# Antibody variants against a Euzebya acetyltransferase

The target was ribosomal-protein-S18p-alanine acetyltransferase from Euzebya.

Target sequence: MTAVTVRPMVPDHLPEVLAIEQAVQPQPWTEGLFLAELAEPTRAYRVALDPSGTVLGFGGILVAVDEMHVTTLATSADHLRRGIASHLMVELMDEALARGATAATLEVRTENHAAQRLYARFGFAPVGVRPGYYAATGEDALIMWAHDIDGADAARRLDGLRVASATARTATLEGAR

Starting antibody Fv, numbered sequentially along each chain: VH: QVQLVQSGAEVKKPGASVKVSCKASGYIFFFNEMSWVRQAPGQGLEWMGVIRFRGNPKYAQKLQGRVTMTTDTSTSTAYMELRSLRSDDTAVYYCARLRGEDSEVWGQGTTVTVSS VL: DIQMTQSPSSLSASVGDRVTITCRASEDIDYYLSWYQQKPGKAPKLLIYAASKLGTGVPSRFSGSGSGTDFTLTISSLQPEDFATYYCQQQRKESTFGQGTKLEIK

The two are predicted to dock like this:
């Protein structure tokens, strides 16, 4: 049974963040890049923690004017539950809205159907493909956008996801593998 | 709003090189890609290639070996250099954010004239 | 490379006419197609994205349809400001443009 808490990312998290990044990302970011991102006022980064303070996943956004870009989202391979990514996304979407975003965009591997389904639940839809986007693996990216994220329909969707995220945490603990 | 502002017009002789800059403002350049498109007088749009932040560029096959696309994230500026210029490289050169959705942005264009 | 073929290459029409421009891809590009309008001396302007979605501020007389290899741009009632050149662009593999369709006043 593990409660998940989402907190702002700080440099003390980076050893565990980098371990996850290197394990799951085709082109891992460096420590220097994470530090530069944490220093930028247009960015917001979050970690998902268990009660002992272990990093289960992380994510981040950039907000410029009225557009949010999901810069990264990753979960530990040892904790392959979609509930962690949903917790992070709810918090990141809330932050983007607080900063005045009205639309959101991201890139995701064309073969990562689980992530695509997650983003679709948050209102993202595909608009294009970028061949060979991930240079290390030669994999293609799907470009996705969510529009009118500050509208009433989007607010209802996000509230439902917030409730479902809390319920999924409880259900995951009860239905442990 | 995101704006793309390009460097000014250039006149070059055959065999020279040209480097066009494209400065982004209202900035989301870091995780976006920048495409370059040219248009010769009276002709259609020709995609030249794309550069991604921290990624390798991809170029149109026709231009392989003659074009280099780079970025400078500290100044939010993308560059396109075309070498060994020929008269049929006379065109308007555009930078553009082409992400397949309704917020696509184009620079104002840079006229490059190649004449002896 | 995916080849994009537009038809017709030029078209004469009158204000009020319904105009249809087609674009064929050399291979399946799903819905990853955009339509652009370009007036002389201006950068292209997005009209339609994802085959059928209207760009911001684009009049509703413009519509797009199709999927796979065959796509259509329709202008339901031509206005004086619609005389321009129109391009399709695929975004499924790299990026390529159609050769353009010049729409002229009759």
């Amino acid at each position: 049974m593990t409660a998940v808490t989402v907190r702002p990312m700080v440099p003390d998290h980076l050893p565990e963040v980098l371990a996850i990044e290197q394990a799951v990302q085709p082109q891992p970011w460096t420590e220097g890049l994470f530090l530069a991102e944490l220093a930028e006022p247009t960015r917001a980064y979050r970690v998902a923690l268990d009660p002992s303070g272990t990093v289960l996943g992380f994510g981040g956004i950039l907000v410029a004017v009225d557009e949010m870009h999901v810069t990264t989202l990753a979960t530990s391979a040892d904790h392959l539950r979609r509930g962690i990514a949903s917790h992070l996304m709810v918090e990141l979407m809330d932050e983007a809205l607080a900063r005045g975003a009205t639309a959101a965009t991201l890139e995701v591997r064309t073969e990562n159907h689980a992530a695509q389904r997650l983003y679709a639940r948050f209102g993202f839809a595909p608009v294009g493909v970028r061949p060979g986007y991930y240079a290390a693996t030669g994999e293609d990216a799907l470009i996705m956008w969510a529009h009118d994220i500050d509208g009433a329909d989007a607010a209802r969707r996000l509230d439902g996801l917030r409730v479902a995220s809390a319920t999924a945490r409880t259900a995951t603990l009860e239905g442990a593998r | 709003q995101v704006q793309l502002v390009q460097s000014g017009a250039e006149v070059k002789k055959p065999g020279a090189s040209v480097k066009v800059s494209c400065k982004a403002s209202g900035y989301i350049f870091f995780f976006n890609e920048m495409s370059w498109v040219r248009q010769a007088p009276g002709q259609g749009l020709e995609w030249m290639g794309v550069i991604r932040f921290r990624g390798n560029p991809k170029y149109a096959q026709k231009l392989q070996g003659r074009v280099t696309m780079t970025t400078d994230t500290s100044t939010s500026t993308a560059y396109m250099e075309l070498r060994s210029l020929r008269s049929d490289d006379t065109a308007v050169y555009y930078c553009a954010r082409l992400r397949g959705e309704d917020s696509e942005v184009w620079g104002q264009g840079t006229t490059v004239t190649v004449s002896s | 490379d995916i080849q994009m073929t537009q038809s017709p290459s030029s078209l004469s029409a009158s204000v009020g006419d319904r105009v249809t421009i087609t674009c064929r891809a050399s291979e399946d590009i799903d819905y990853y197609l955009s339509w652009y309008q370009q007036k002389p001396g201006k950068a292209p302007k997005l009209l339609i994205y994802a085959a059928s979605k209207l760009g911001t501020g684009v009049p509703s007389r413009f519509s797009g349809s199709g999927s796979g290899t065959d796509f259509t741009l329709t202008i339901s009632s031509l206005q004086p400001e619609d005389f321009a050149t129109y391009y399709c662009q695929q975004q499924r593999k790299e990026s390529t443009f159609g050769q353009g369709t010049k729409l002229e006043i009759k």

All structures and binding effects described here were computed, not measured.

## 1. Heavy 54 and 100

Heavy arginine 54 was changed to leucine and heavy glycine 100 to asparagine. Arg54 had grazed target Gln27 and Leu33, and Gly100 target Val127 and Arg130. This variant was a weaker predicted binder than the incumbent, then the starting design. It could not be placed reliably, and neither change could be blamed individually.

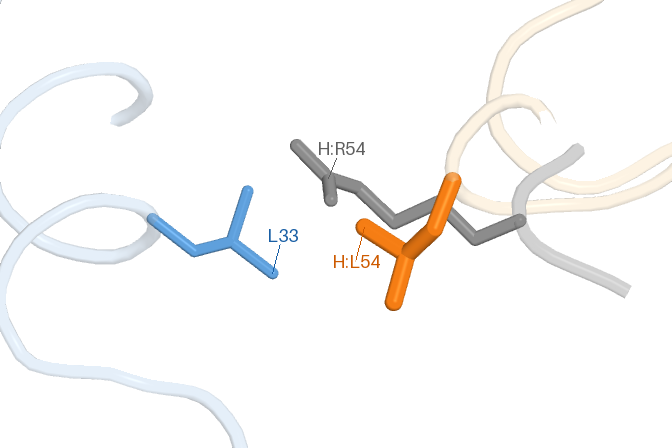
Heavy arginine 54 to leucine near target Leu33, with the old side chain gray, the new one orange and target residues blue. Throughout, dashed lines are the polar contacts of just the one model drawn; the text counts only contacts that most of the models share.

## 2. Light 32

Light tyrosine 32, which lay against target Pro126, Val127, Gly128, Val129 and Leu142, was changed to glycine. The modelled interaction lost strength against the incumbent. Its geometry became uncertain, probably because glycine left this largely nonpolar surface uncovered.

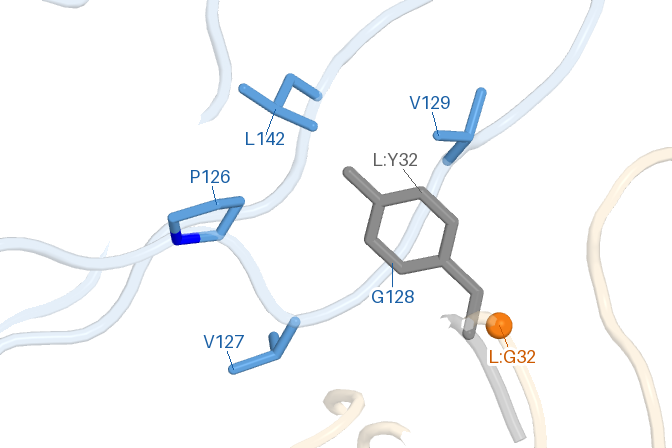
Light tyrosine 32 to glycine, overlaid on the earlier pose, with target Pro126 to Val129 and Leu142.

## 3. Heavy 100 and light 94

Heavy glycine 100 to tyrosine was combined with light glutamate 94 to tryptophan. Gly100 had brushed target Val127 and Arg130, and Glu94 target Pro131. Predicted binding went down. No dependable pose emerged, and either bulky ring might have been responsible.

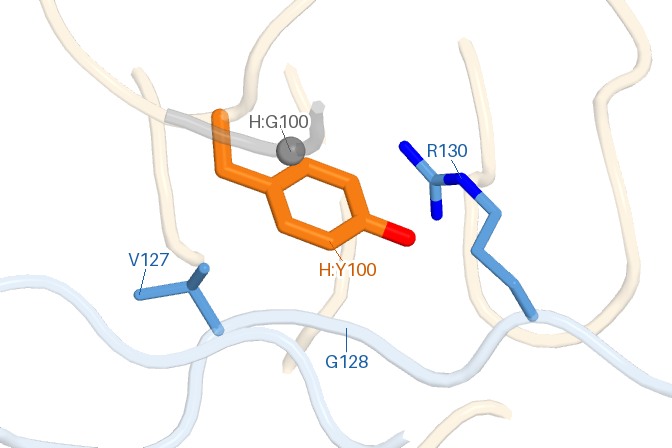
Heavy glycine 100 to tyrosine beside target Val127, Gly128 and Arg130.

## 4. Light 32 and 92

Light tyrosine 32 was changed to phenylalanine and light arginine 92 to glutamine. Tyr32 had covered target Pro126 to Val129 and Leu142, while Arg92 rested on Val129. The pair was expected to strengthen the complex, and this variant became the incumbent.

Phe32 retained the contacts from Pro126 to Val129 but lost Leu142. Gln92 only skimmed Val129 and Pro131, and light Glu94 settled against Pro131. The ring seemed sufficient without its hydroxyl, and removing a positive charge near target Arg130 may have helped, but the contributions were not separated.

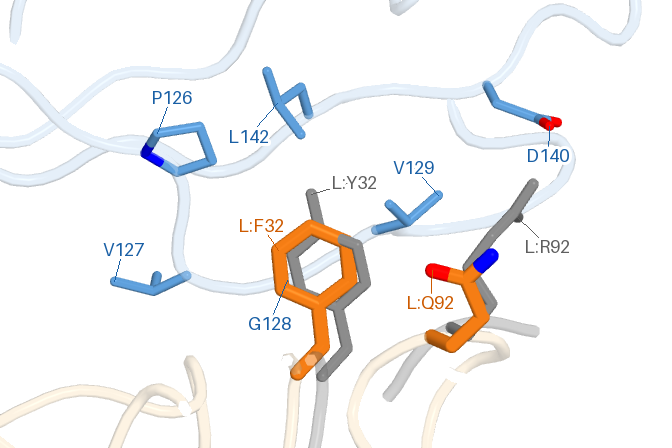
Light tyrosine 32 to phenylalanine and arginine 92 to glutamine, with target Pro126 to Val129, Asp140 and Leu142.

## 5. Heavy 58 and light 93

Heavy lysine 58 was changed to tyrosine and light lysine 93 to phenylalanine. Lys58 had hydrogen-bonded to the backbone of target Pro131, and Lys93 leaned on the same proline. The computed effect on binding was strongly negative. The pose was unresolved. Rigid rings may have suited this loop less well than flexible lysines, although one change could have caused the whole loss.

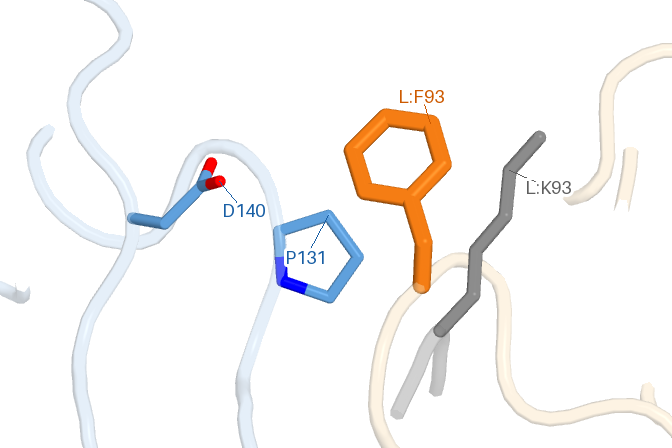
Light lysine 93 to phenylalanine near target Pro131 and Asp140.

## 6. Heavy 100

Heavy glycine 100, in slight contact with target Val127 and Arg130, was changed to tyrosine on its own. This variant was predicted to bind far more weakly than the incumbent. With no trustworthy pose, the cause could only be inferred: this point in CDR-H3 may lack room for a side chain or require a backbone shape that favors glycine.

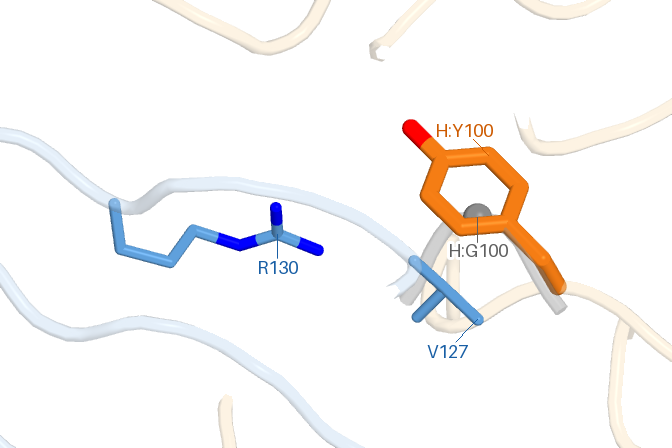
Heavy glycine 100 to tyrosine beside target Val127 and Arg130.

## 7. Light 94

Light glutamate 94, now resting on target Pro131, was changed to tryptophan. The modelled interaction kept roughly the strength of the incumbent, which was retained.

Trp94 lay against target Arg130 and Pro131 and hydrogen-bonded to the proline's backbone. Heavy Arg52 left Arg130 and bonded to the backbone of target Tyr133, while the backbone of light Gln91 bonded to Arg130. These gains perhaps only offset the loss of an acid near Arg130. Tolerance of tryptophan also pointed to heavy Tyr100 as the liability in variant 3.

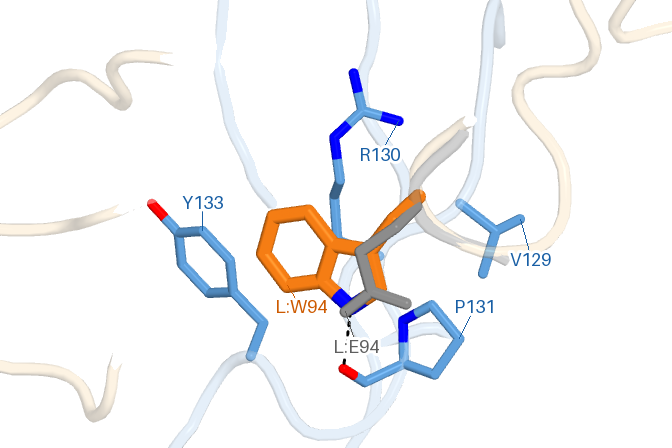
Light glutamate 94 to tryptophan with target Val129, Arg130, Pro131 and Tyr133.

## 8. Heavy 30 and 97

Heavy phenylalanine 30 to valine was paired with heavy arginine 97 to leucine. Phe30 had contacted target Leu33, and Arg97 formed a salt bridge with target Glu67. Computed binding fell sharply. The variant had no well-defined placement. Valine offers less reach and leucine cannot pair with an acid, so either change could have mattered.

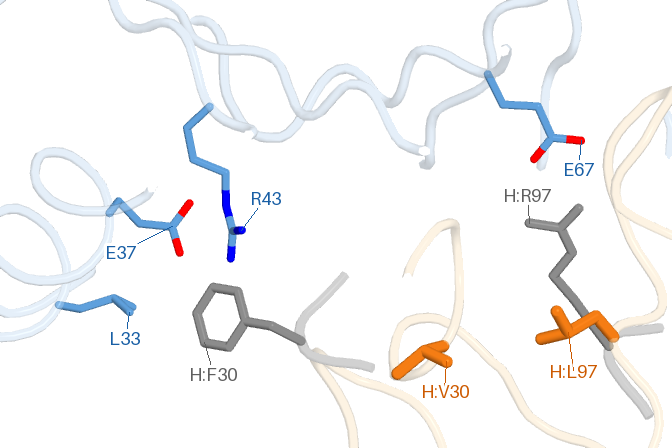
Heavy phenylalanine 30 to valine and arginine 97 to leucine, overlaid on the earlier pose, with target Leu33, Glu37, Arg43 and Glu67.

## 9. Heavy 100 and light 32

Heavy glycine 100 was changed to phenylalanine and light phenylalanine 32 to isoleucine. Gly100 had grazed target Val127 and Arg130, while Phe32 covered target Pro126 to Val129. The changes were expected to weaken the complex greatly. No reliable pose distinguished possible crowding at heavy 100 from loss of the ring at light 32.

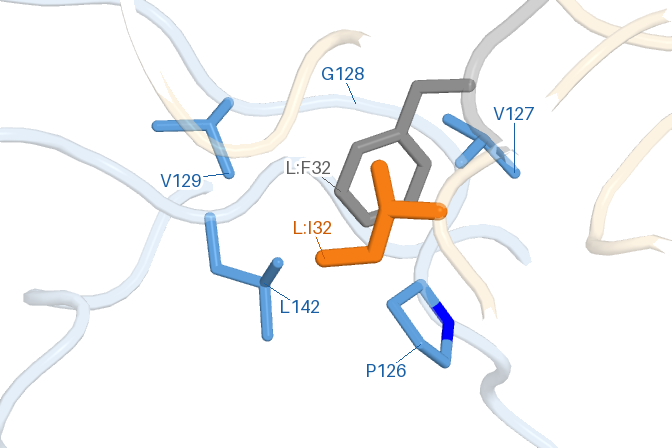
Light phenylalanine 32 to isoleucine with target Pro126 to Val129 and Leu142.

## 10. Light 32

Light phenylalanine 32, lying along target Pro126 to Val129, was changed to isoleucine alone. The predicted effect on binding was severely negative. The pose was uncertain, but hydrophobicity alone appeared insufficient. Across tyrosine, phenylalanine, glycine and isoleucine, the simplest inference was that a flat ring fitted best over the strand at target Gly128, which has no side chain.

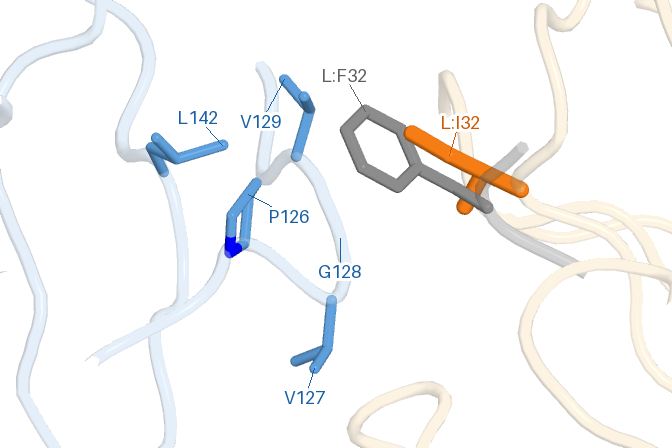
Light phenylalanine 32 to isoleucine as a single change, with target Pro126 to Val129 and Leu142.

## 11. Heavy 30 and 97

Heavy phenylalanine 30 was changed to tyrosine and heavy arginine 97 to histidine. The original residues had met target Leu33 and Glu67, respectively. This variant was a much weaker predicted binder than the incumbent. It could not be positioned with confidence. Histidine is shorter than arginine and mostly neutral, so a lost salt bridge could explain both this result and variant 8, though position 30 changed each time too.

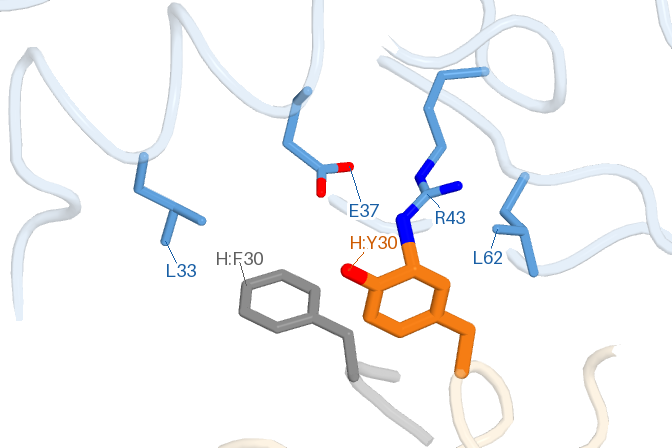
Heavy phenylalanine 30 to tyrosine near target Leu33, Glu37, Arg43 and Leu62.

## 12. Heavy 31 and 57

Heavy phenylalanine 31 to tyrosine was combined with heavy proline 57 to threonine. Phe31 had touched target Trp29, Glu37, His69 and Thr71, with a backbone hydrogen bond to His69; Pro57 had no persistent target contact. The modelled interaction gained strength over the incumbent, and both changes were carried forward.

Tyr31 hydrogen-bonded to Glu37 and lay against it and target Arg43, Leu62, His69 and Thr71, leaving Trp29. Thr57 made no lasting contact, but neighboring heavy Asn56 gained a bond to the backbone of target Gly132. The hydroxyl plausibly suited this partly polar site, and replacing proline may have relaxed CDR-H2; neither was tested alone.

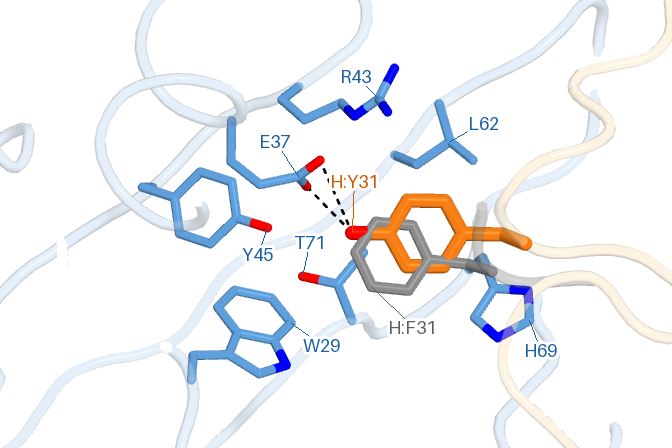
Heavy phenylalanine 31 to tyrosine among target Trp29, Glu37, Arg43, Tyr45, Leu62, His69 and Thr71.

## 13. Heavy 100 and light 31

Heavy glycine 100 was changed to proline and light tyrosine 31 to histidine. Gly100 had brushed target Val127, while light Tyr31 rested on target Pro126 and hydrogen-bonded to its backbone. Predicted binding dropped steeply. The arrangement was unresolved. Proline may have distorted CDR-H3, or the shorter histidine may have failed to reach Pro126.

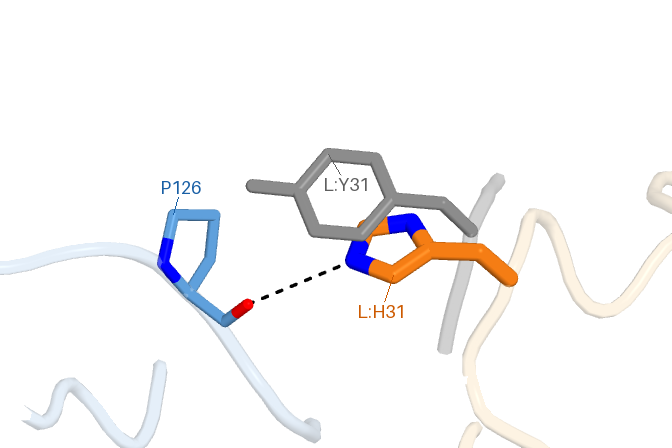
Light tyrosine 31 to histidine beside target Pro126.

## 14. Heavy 33

Heavy glutamate 33, which formed a salt bridge with target Arg130, was changed to aspartate. This was expected to weaken the complex substantially. No credible pose was obtained. Aspartate keeps the charge but is one methylene shorter, suggesting that the bridge depended on reach.

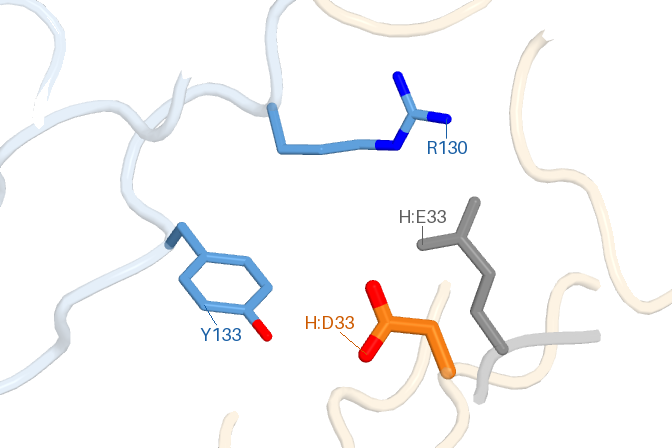
Heavy glutamate 33 to aspartate near target Arg130 and Tyr133.

## 15. Heavy 101

Heavy glutamate 101, which lay against target Trp145, was changed to alanine. The computed effect on binding was strongly positive, and the variant became the incumbent.

Ala101 touched both Trp145 and target Val127, and heavy Asn56 gained a hydrogen bond to the backbone of target Pro131. Hydrogen bonds from heavy Ser103 to target Glu67 and from light Tyr49 to target His147 were lost. A methyl group probably suited this nonpolar patch better than a carboxylate, which is costly to strip of water without a charged partner.

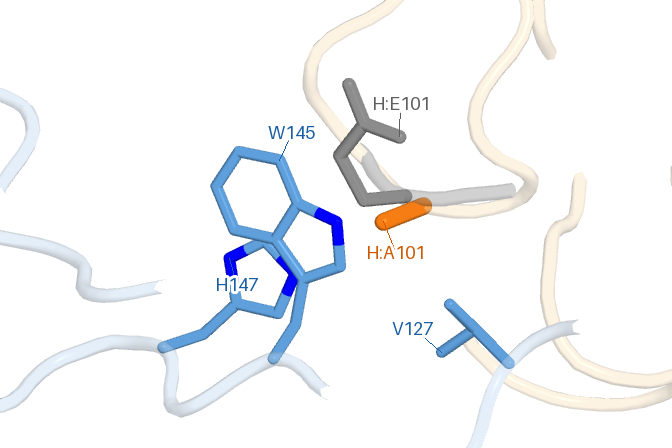
Heavy glutamate 101 to alanine with target Val127, Trp145 and His147.

## 16. Heavy 33 and 100

Heavy glutamate 33 to aspartate was combined with heavy glycine 100 to tyrosine. Glu33 had paired with target Arg130, and Gly100 had skimmed target Val127. This variant was predicted to bind far more weakly than the incumbent. It lacked a dependable pose. Each change had been unfavorable alone, and Ala101 apparently could not compensate for the pair.

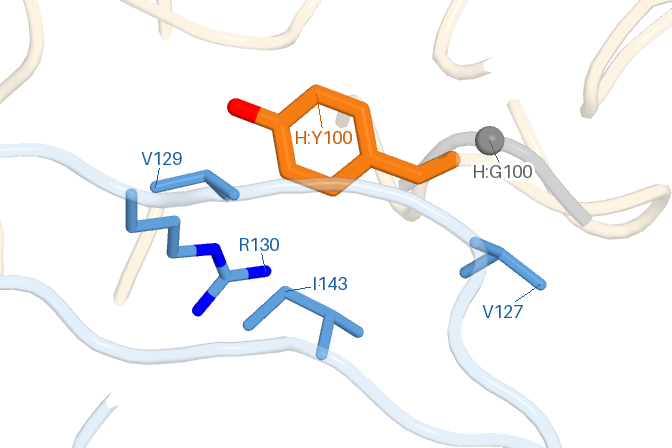
Heavy glycine 100 to tyrosine near target Val127, Val129, Arg130 and Ile143.

## The preferred design and the target's requirements

Variant 15 was the best overall, with a confidently modelled interface and far stronger predicted binding than the start. It carried heavy Tyr31, Thr57 and Ala101 and light Phe32 and Gln92.

Final sequence: VH: QVQLVQSGAEVKKPGASVKVSCKASGYIFFYNEMSWVRQAPGQGLEWMGVIRFRGNTKYAQKLQGRVTMTTDTSTSTAYMELRSLRSDDTAVYYCARLRGADSEVWGQGTTVTVSS VL: DIQMTQSPSSLSASVGDRVTITCRASEDIDYFLSWYQQKPGKAPKLLIYAASKLGTGVPSRFSGSGSGTDFTLTISSLQPEDFATYYCQQQQKESTFGQGTKLEIK

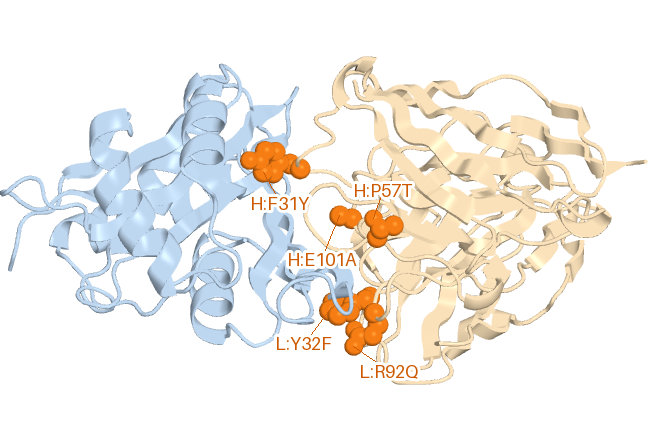
The final complex, with the target pale blue, the binder pale orange and side chains differing from the start as orange spheres.

The predictions favored an aromatic ring at light 32 over target Pro126 to Val129, a small nonpolar residue at heavy 101 against target Val127 and Trp145, and glutamate's full reach from heavy 33 to target Arg130. They also favored glycine at heavy 100, although only tyrosine was tested there alone. Light 94 accepted either glutamate or tryptophan.

Paired changes gave less certain support to tyrosine at heavy 31 facing target Glu37, and to keeping heavy Phe30 at target Leu33, heavy Arg97 at target Glu67, light Tyr31 at target Pro126, and heavy Lys58 and light Lys93. Heavy Arg99, salt-bridged to target Glu107, and light Gln91, hydrogen-bonded to target Val129 and Arg130, also carried the modelled interface but were never varied.

The predictions argued against bulk at heavy 100, losing the ring at light 32, shortening the acid at heavy 33, and placing an acid against the nonpolar surface at heavy 101.